**Scientist:** How does the starting minibinder sit on its target, a helix-turn-helix domain-containing protein from Mycobacteriaceae?

Target: MTDTIAVTATDPDTEAVDEVLGREEAANYLKISLPTFMDLIKRGELRAAKVGRQWRIKRSWIEEYLENAAAASA

Starting design: SARMARLLAQAPEGVDSKELLAEVRDIRREAVALLANPSLSKRVKELSLLDISENFQQALDLLAMVDKSDPQYKKIEKAAQKYEDLVDRYNQ

The predicted pose of the binder on its target:
Amino acid sequence: MTDTIAVTATDPDTEAVDEVLGREEAANYLKISLPTFMDLIKRGELRAAKVGRQWRIKRSWIEEYLENAAAASA
Amino acid sequence: SARMARLLAQAPEGVDSKELLAEVRDIRREAVALLANPSLSKRVKELSLLDISENFQQALDLLAMVDKSDPQYKKIEKAAQKYEDLVDRYNQ
């Protein structure tokens, strides 16, 4: 008999850490196509910035987009 | 910054090209100081550099509104290129 020790995934003292995503990773996070994702950026609906030649997006910026979209459909 | 806020607020009537040049130079200095700081993790540097690069994109948007015959135009382009070179080296 093997006991599994459950480790709490949420520690009150552990803050959710933001991260930087590339455009493919960000599109996958939203579960949409890359062209659709790029349209959101071009229309100003999703924050993103170019760092050098590469598009970069914070995960928190994606979450803000999702919150705004949810509020608009309510 | 206060300067960027003024530039954006005044942009419908025109862009002060000397102020824009100063802003682009300051954006680069901020990025240099950030990337050179040994006390900051790579993650913190990446997050902060993205914030600085967002400001840089706003500066490029303003540059697109500046007349190409403006005596500051090529200076601003050169300053912008120096920022892009800095960021490209960091990303390698």

**Colleague:** Mainly through its third helix. Binder Leu47 rests against target Asp18, Glu19, Val20 and Lys58, while binder Leu50 nestles in a patch including target Val20, Ala49 and Trp61. Binder Asp51 and Glu54 form salt bridges with target Lys58 and Arg47, respectively, and the fourth helix reaches target Val51. All structures and binding outcomes here are predictions, with no measurements behind them.

**Scientist:** With that as the parent sequence, what does L47K do?

**Colleague:** The model makes this mutant far less likely to bind. Leucine's packing against the target loop gives way to no reliable docking at all. Despite the acidic residues nearby, the site seems to need leucine's nonpolar shape more than a positive charge.

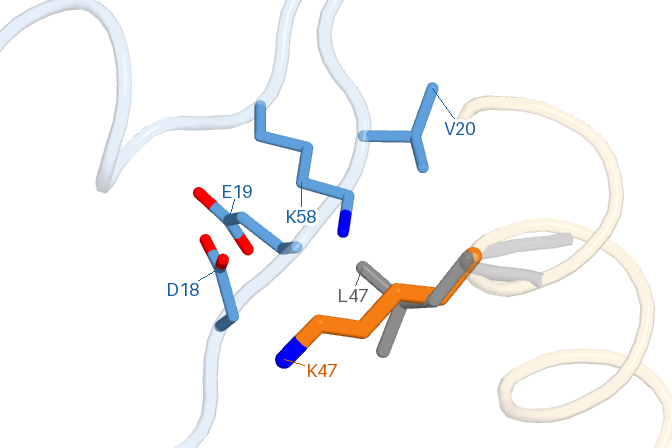
L47K, with the old side chain gray, the new one orange, and target Asp18, Glu19, Val20 and Lys58 blue. In every panel, a dashed line is a polar contact in that particular model; only those that persist from model to model count as bonds in the text.

**Scientist:** And Q57N, farther along the third helix?

**Colleague:** Binding is predicted to be far more likely, so this becomes the parent sequence. Glutamine leans on target Ala49, whereas asparagine contacts target Lys50 and hydrogen-bonds to its backbone. The shorter side chain probably places its amide better against that strand. Elsewhere some packing is lost, while binder Glu46 gains contact with target Val20.

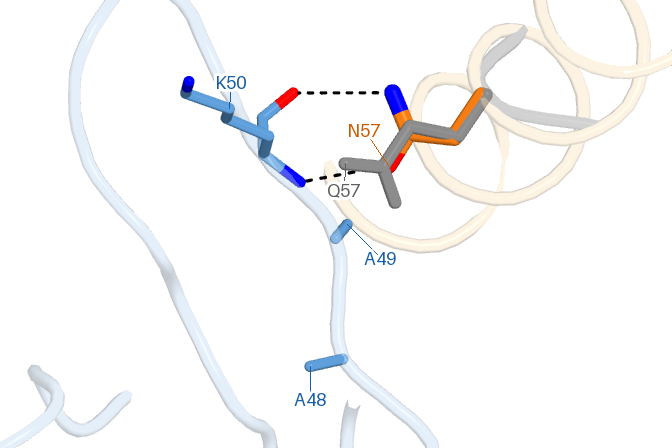
Q57N beside target Ala48, Ala49 and Lys50.

**Scientist:** What about R43Y?

**Colleague:** It is far less likely to bind, by the model. In the parent sequence, binder Arg43 hydrogen-bonds to the backbone of target Glu15 and Asp18. With tyrosine, the binder finds no dependable placement, perhaps because a rigid ring cannot reproduce arginine's reach and multiple hydrogen-bond donors.

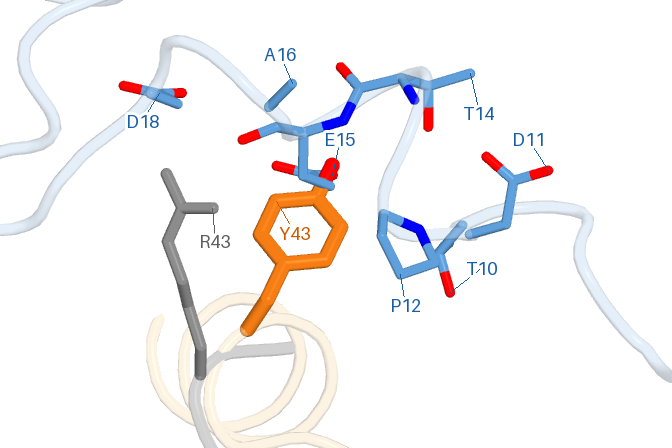
R43Y with nearby target residues, including Glu15, Ala16 and Asp18.

**Scientist:** How does L50F fare, in the middle of the interface?

**Colleague:** Its predicted chance of binding falls sharply. Leucine contacts target Val20, Arg56, Lys58 and Trp61, and phenylalanine adds target Ala49 and Val51. But the binder shifts, and its Glu46 and Leu47 lose contacts. The ring seems to fit at its neighbours' expense.

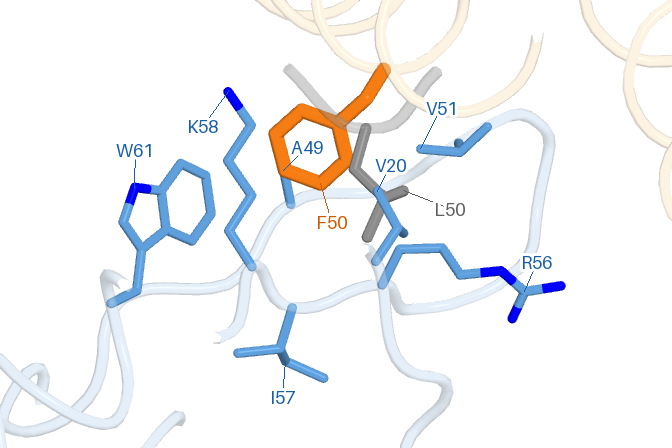
L50F among target residues including Val20, Ala49, Val51 and Trp61.

**Scientist:** And L50Y?

**Colleague:** This mutant is also far less likely to bind in the model. Where leucine sits snugly, tyrosine yields no convincing complex. It may be too bulky, and burying its hydroxyl could add a cost.

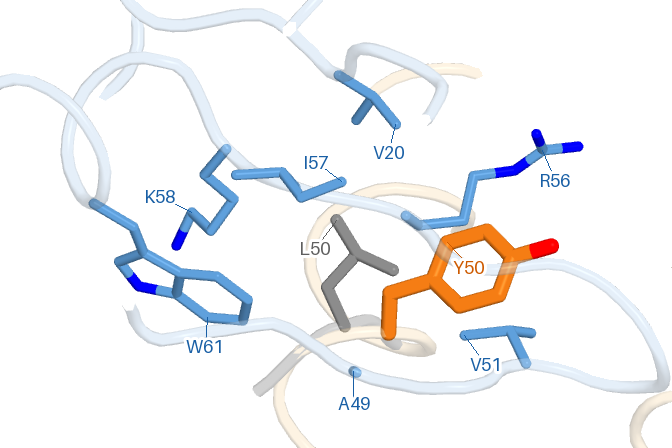
L50Y near target Val20, Arg56 and Trp61.

**Scientist:** What happens with L50Q?

**Colleague:** Computed binding becomes much less likely. The binder sits differently, with glutamine away from leucine's patch and only grazing target Asp13, Thr14, Glu15 and Val17. Glutamine is close to leucine in size, so nonpolar character probably matters here too.

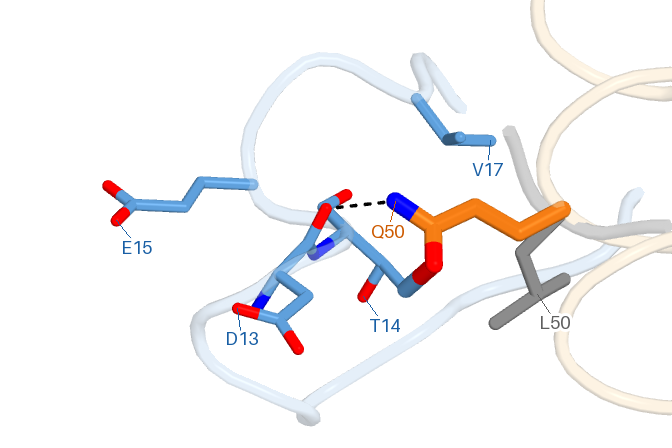
L50Q with target Asp13, Thr14, Glu15 and Val17.

**Scientist:** What does S48R do on the same helix?

**Colleague:** The model finds it more likely to bind, and it joins Q57N in the parent sequence. Serine only brushes target Thr10, while arginine lies against target Glu15 and forms a salt bridge. Its length and charge plausibly recruit a partner that serine cannot reach. Binder Arg43 and Leu50 also gain packing.

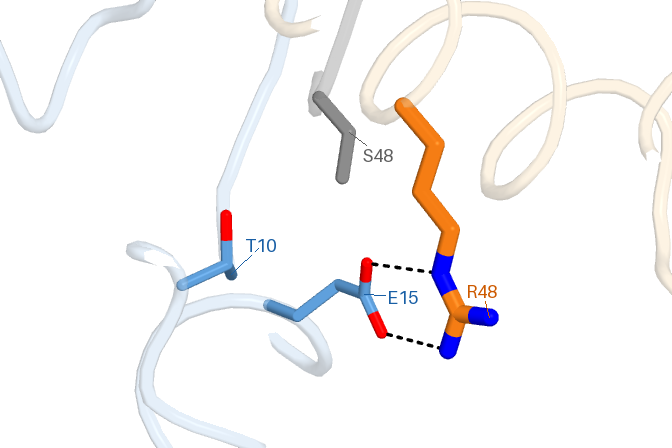
S48R with target Thr10 and Glu15.

**Scientist:** With that change in place, how does L50Y do?

**Colleague:** Again, binding is predicted to be far less likely. Leucine now touches target Val20, Ala49, Arg56, Ile57 and Trp61, but tyrosine leaves the binder's position uncertain. The added salt bridge apparently cannot compensate.

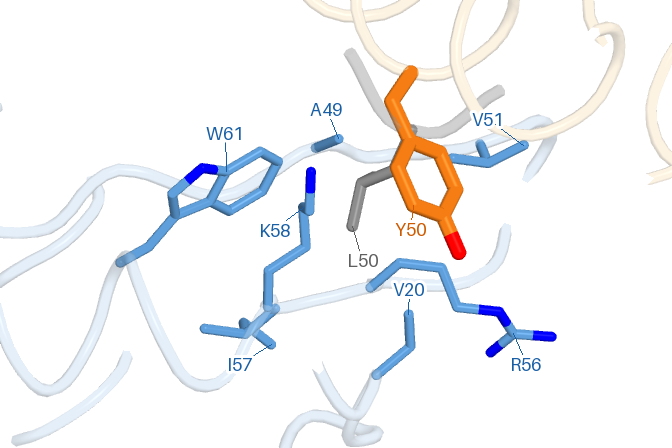
L50Y amid target residues including Val20, Ala49, Ile57 and Trp61.

**Scientist:** And E46Y?

**Colleague:** The modelled likelihood of binding drops steeply. Binder Glu46 rests on target Val20, and with tyrosine no trustworthy arrangement emerges. That contact alone does not explain so large an effect.

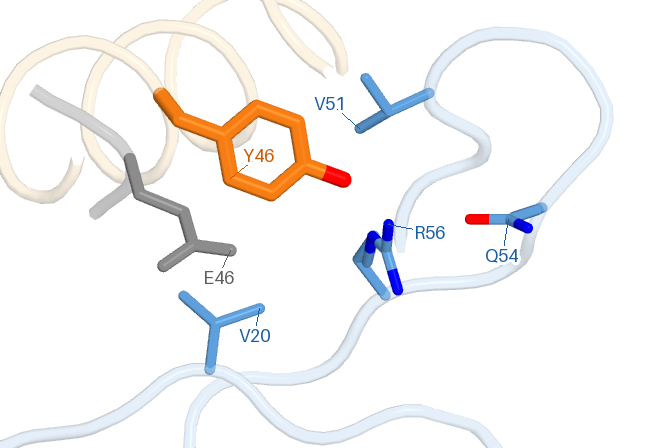
E46Y with target Val20, Val51, Gln54 and Arg56.

**Scientist:** What comes of R43M?

**Colleague:** A mutant far less likely to bind, according to the model. Arginine now hydrogen-bonds to the backbone of target Glu15, Ala16 and Asp18, whereas methionine merely skims Asp18. Methionine is long and flexible but has no side-chain donors, which suggests those bonds are what matters.

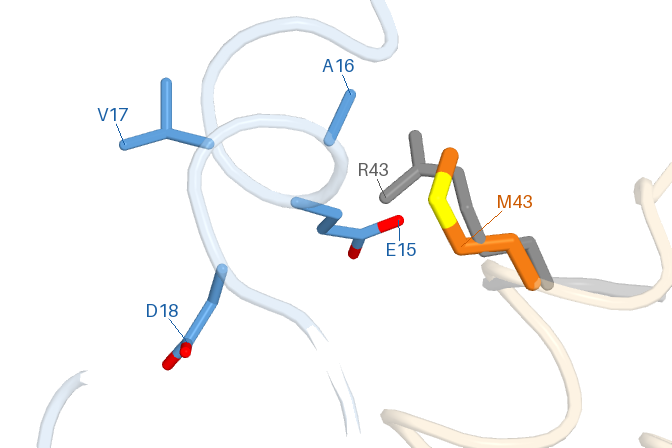
R43M beside target Glu15, Ala16, Val17 and Asp18.

**Scientist:** How about E54I?

**Colleague:** It is predicted to be about as likely to bind, so the parent sequence stays. Glutamate pairs with target Arg47 and touches target Trp61. Isoleucine gives up the salt bridge but packs against both, plus target Ala48 and Ala49. The gains and losses may roughly cancel.

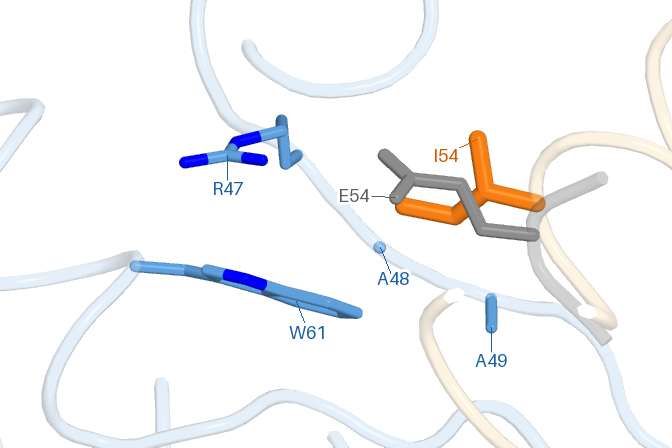
E54I with target Arg47, Ala48, Ala49 and Trp61.

**Scientist:** And V44E, early in the third helix?

**Colleague:** That makes binding less likely in the model. Valine lightly touches target Glu15, while glutamate holds no lasting contact, and binder Arg43 loses its bonds to target Glu15 and Ala16. Repulsion from this acidic stretch could be responsible.

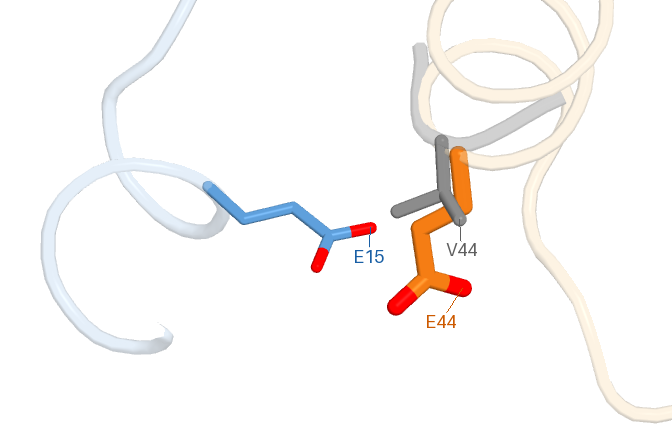
V44E with target Glu15.

**Scientist:** What does L47F give?

**Colleague:** A much lower predicted chance of binding. Phenylalanine touches the same target residues as leucine: Asp18, Glu19, Val20 and Lys58. However, binder Arg43 loses its hold on target Ala16, so the ring may disturb the fit one helical turn away.

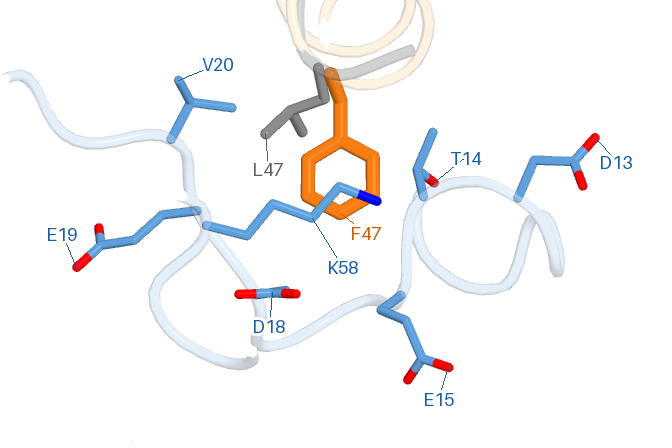
L47F near target Asp18, Glu19, Val20 and Lys58.

**Scientist:** And V44A?

**Colleague:** By the model, this one is less likely to bind. Alanine, like valine, only grazes target Glu15, so the contacts offer no clear reason. Both changes here remove a branched nonpolar side chain, which may be the common cost.

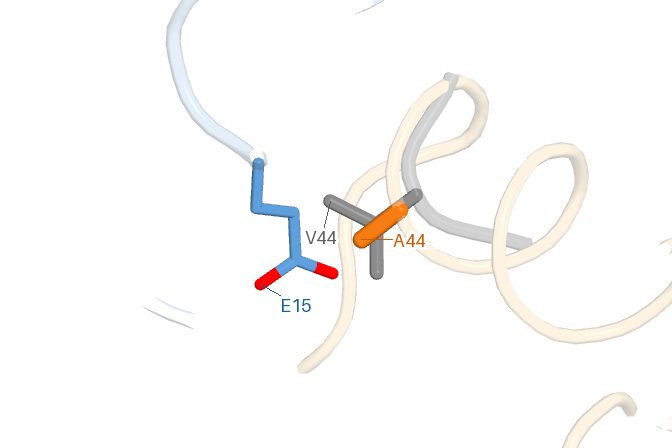
V44A with target Glu15.

**Scientist:** What about R48N?

**Colleague:** Binding is computed to be less likely. Arginine's salt bridge to target Glu15 disappears, and asparagine finds no stable partner. Like serine, it is short and neutral, supporting the idea that reach and charge count here.

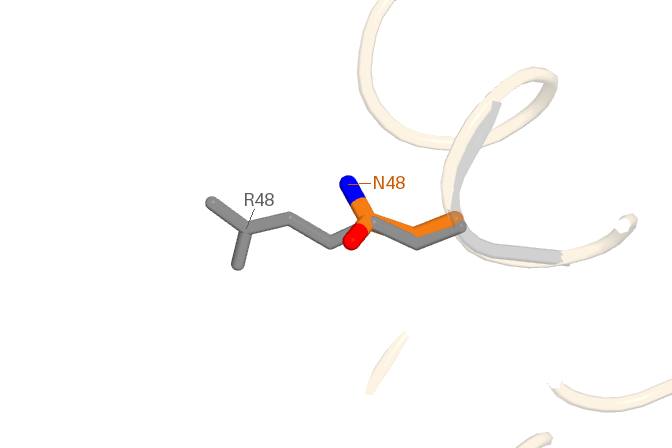
Close-up of R48N on the binder.

**Scientist:** How does L50F behave in the current parent sequence?

**Colleague:** The model again rates it far less likely to bind. Compared with leucine, the ring adds target Val51 and Lys58 and drops target Ile57, while binder Leu47 loses target Lys58. As before, a wider footprint does not appear to mean a better fit.

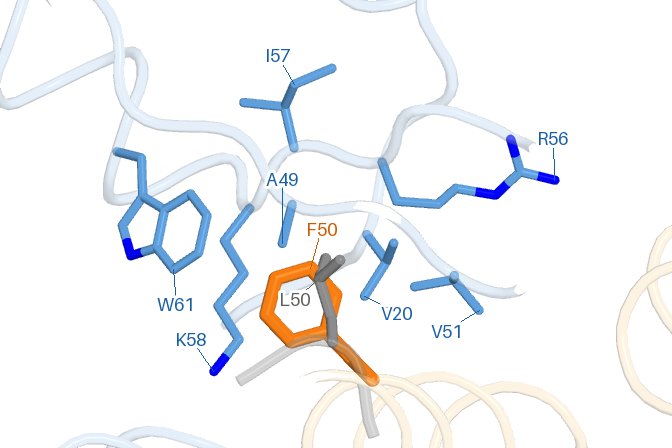
L50F with target residues including Val51, Ile57, Lys58 and Trp61.

**Scientist:** And E54Y?

**Colleague:** This mutant is predicted to be more likely to bind and becomes the parent sequence. Tyrosine packs against target Arg47, replacing glutamate's salt bridge there and giving up target Trp61. Aromatic rings often lie favorably against arginine, which may explain the gain. Contacts also move elsewhere: binder Leu47 trades target Glu19 and Val20 for Glu15 and Ala16, and binder Arg43 loses its bond to target Glu15.

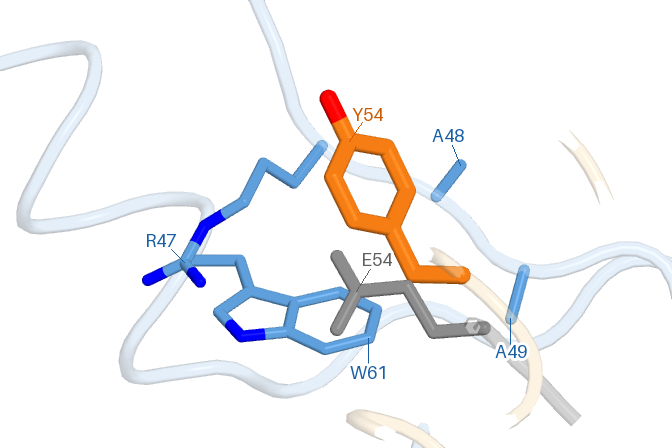
E54Y with target Arg47, Ala48, Ala49 and Trp61.

**Scientist:** Which design ranks highest overall?

**Colleague:** Q57N/S48R/E54Y, which has a confidently modelled interface and is predicted to be far more likely to bind than the start.

Final design: SARMARLLAQAPEGVDSKELLAEVRDIRREAVALLANPSLSKRVKELRLLDISYNFNQALDLLAMVDKSDPQYKKIEKAAQKYEDLVDRYNQ

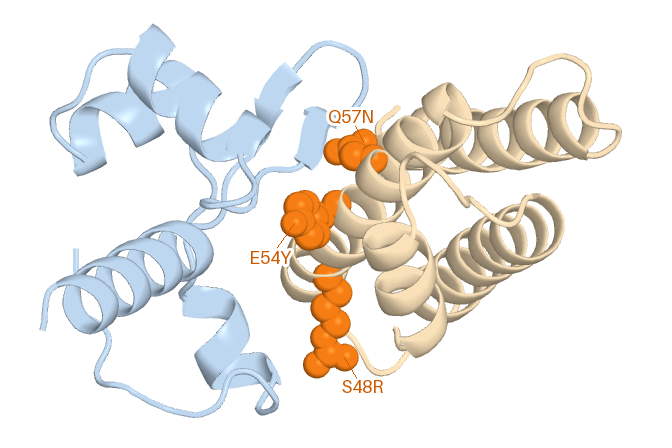
The whole final complex, with the target pale blue, the binder pale orange and the Q57N/S48R/E54Y side chains as orange spheres.

**Scientist:** So what does this target want from a binder?

**Colleague:** The predictions favor a helix centred on two leucines: binder Leu47 by the target's Asp18 loop, and binder Leu50 against target Val20, Arg56, Lys58 and Trp61. On either side, binder Arg43 and Asn57 hydrogen-bond to the target backbone. Binder position 48 suits a long, positive side chain facing target Glu15, and position 54 does best with tyrosine against target Arg47. Binder Val44, which ends up against target Pro12, is worth keeping. Binder Asp51 pairs with target Lys58, though no mutant tests it.

On the binder, the predictions argue against aromatic rings or glutamine at 50, lysine or phenylalanine at 47, tyrosine or methionine at 43, glutamate or alanine at 44, tyrosine at 46, and short neutral side chains at 48. At the centre, they favor a close nonpolar fit over extra bulk.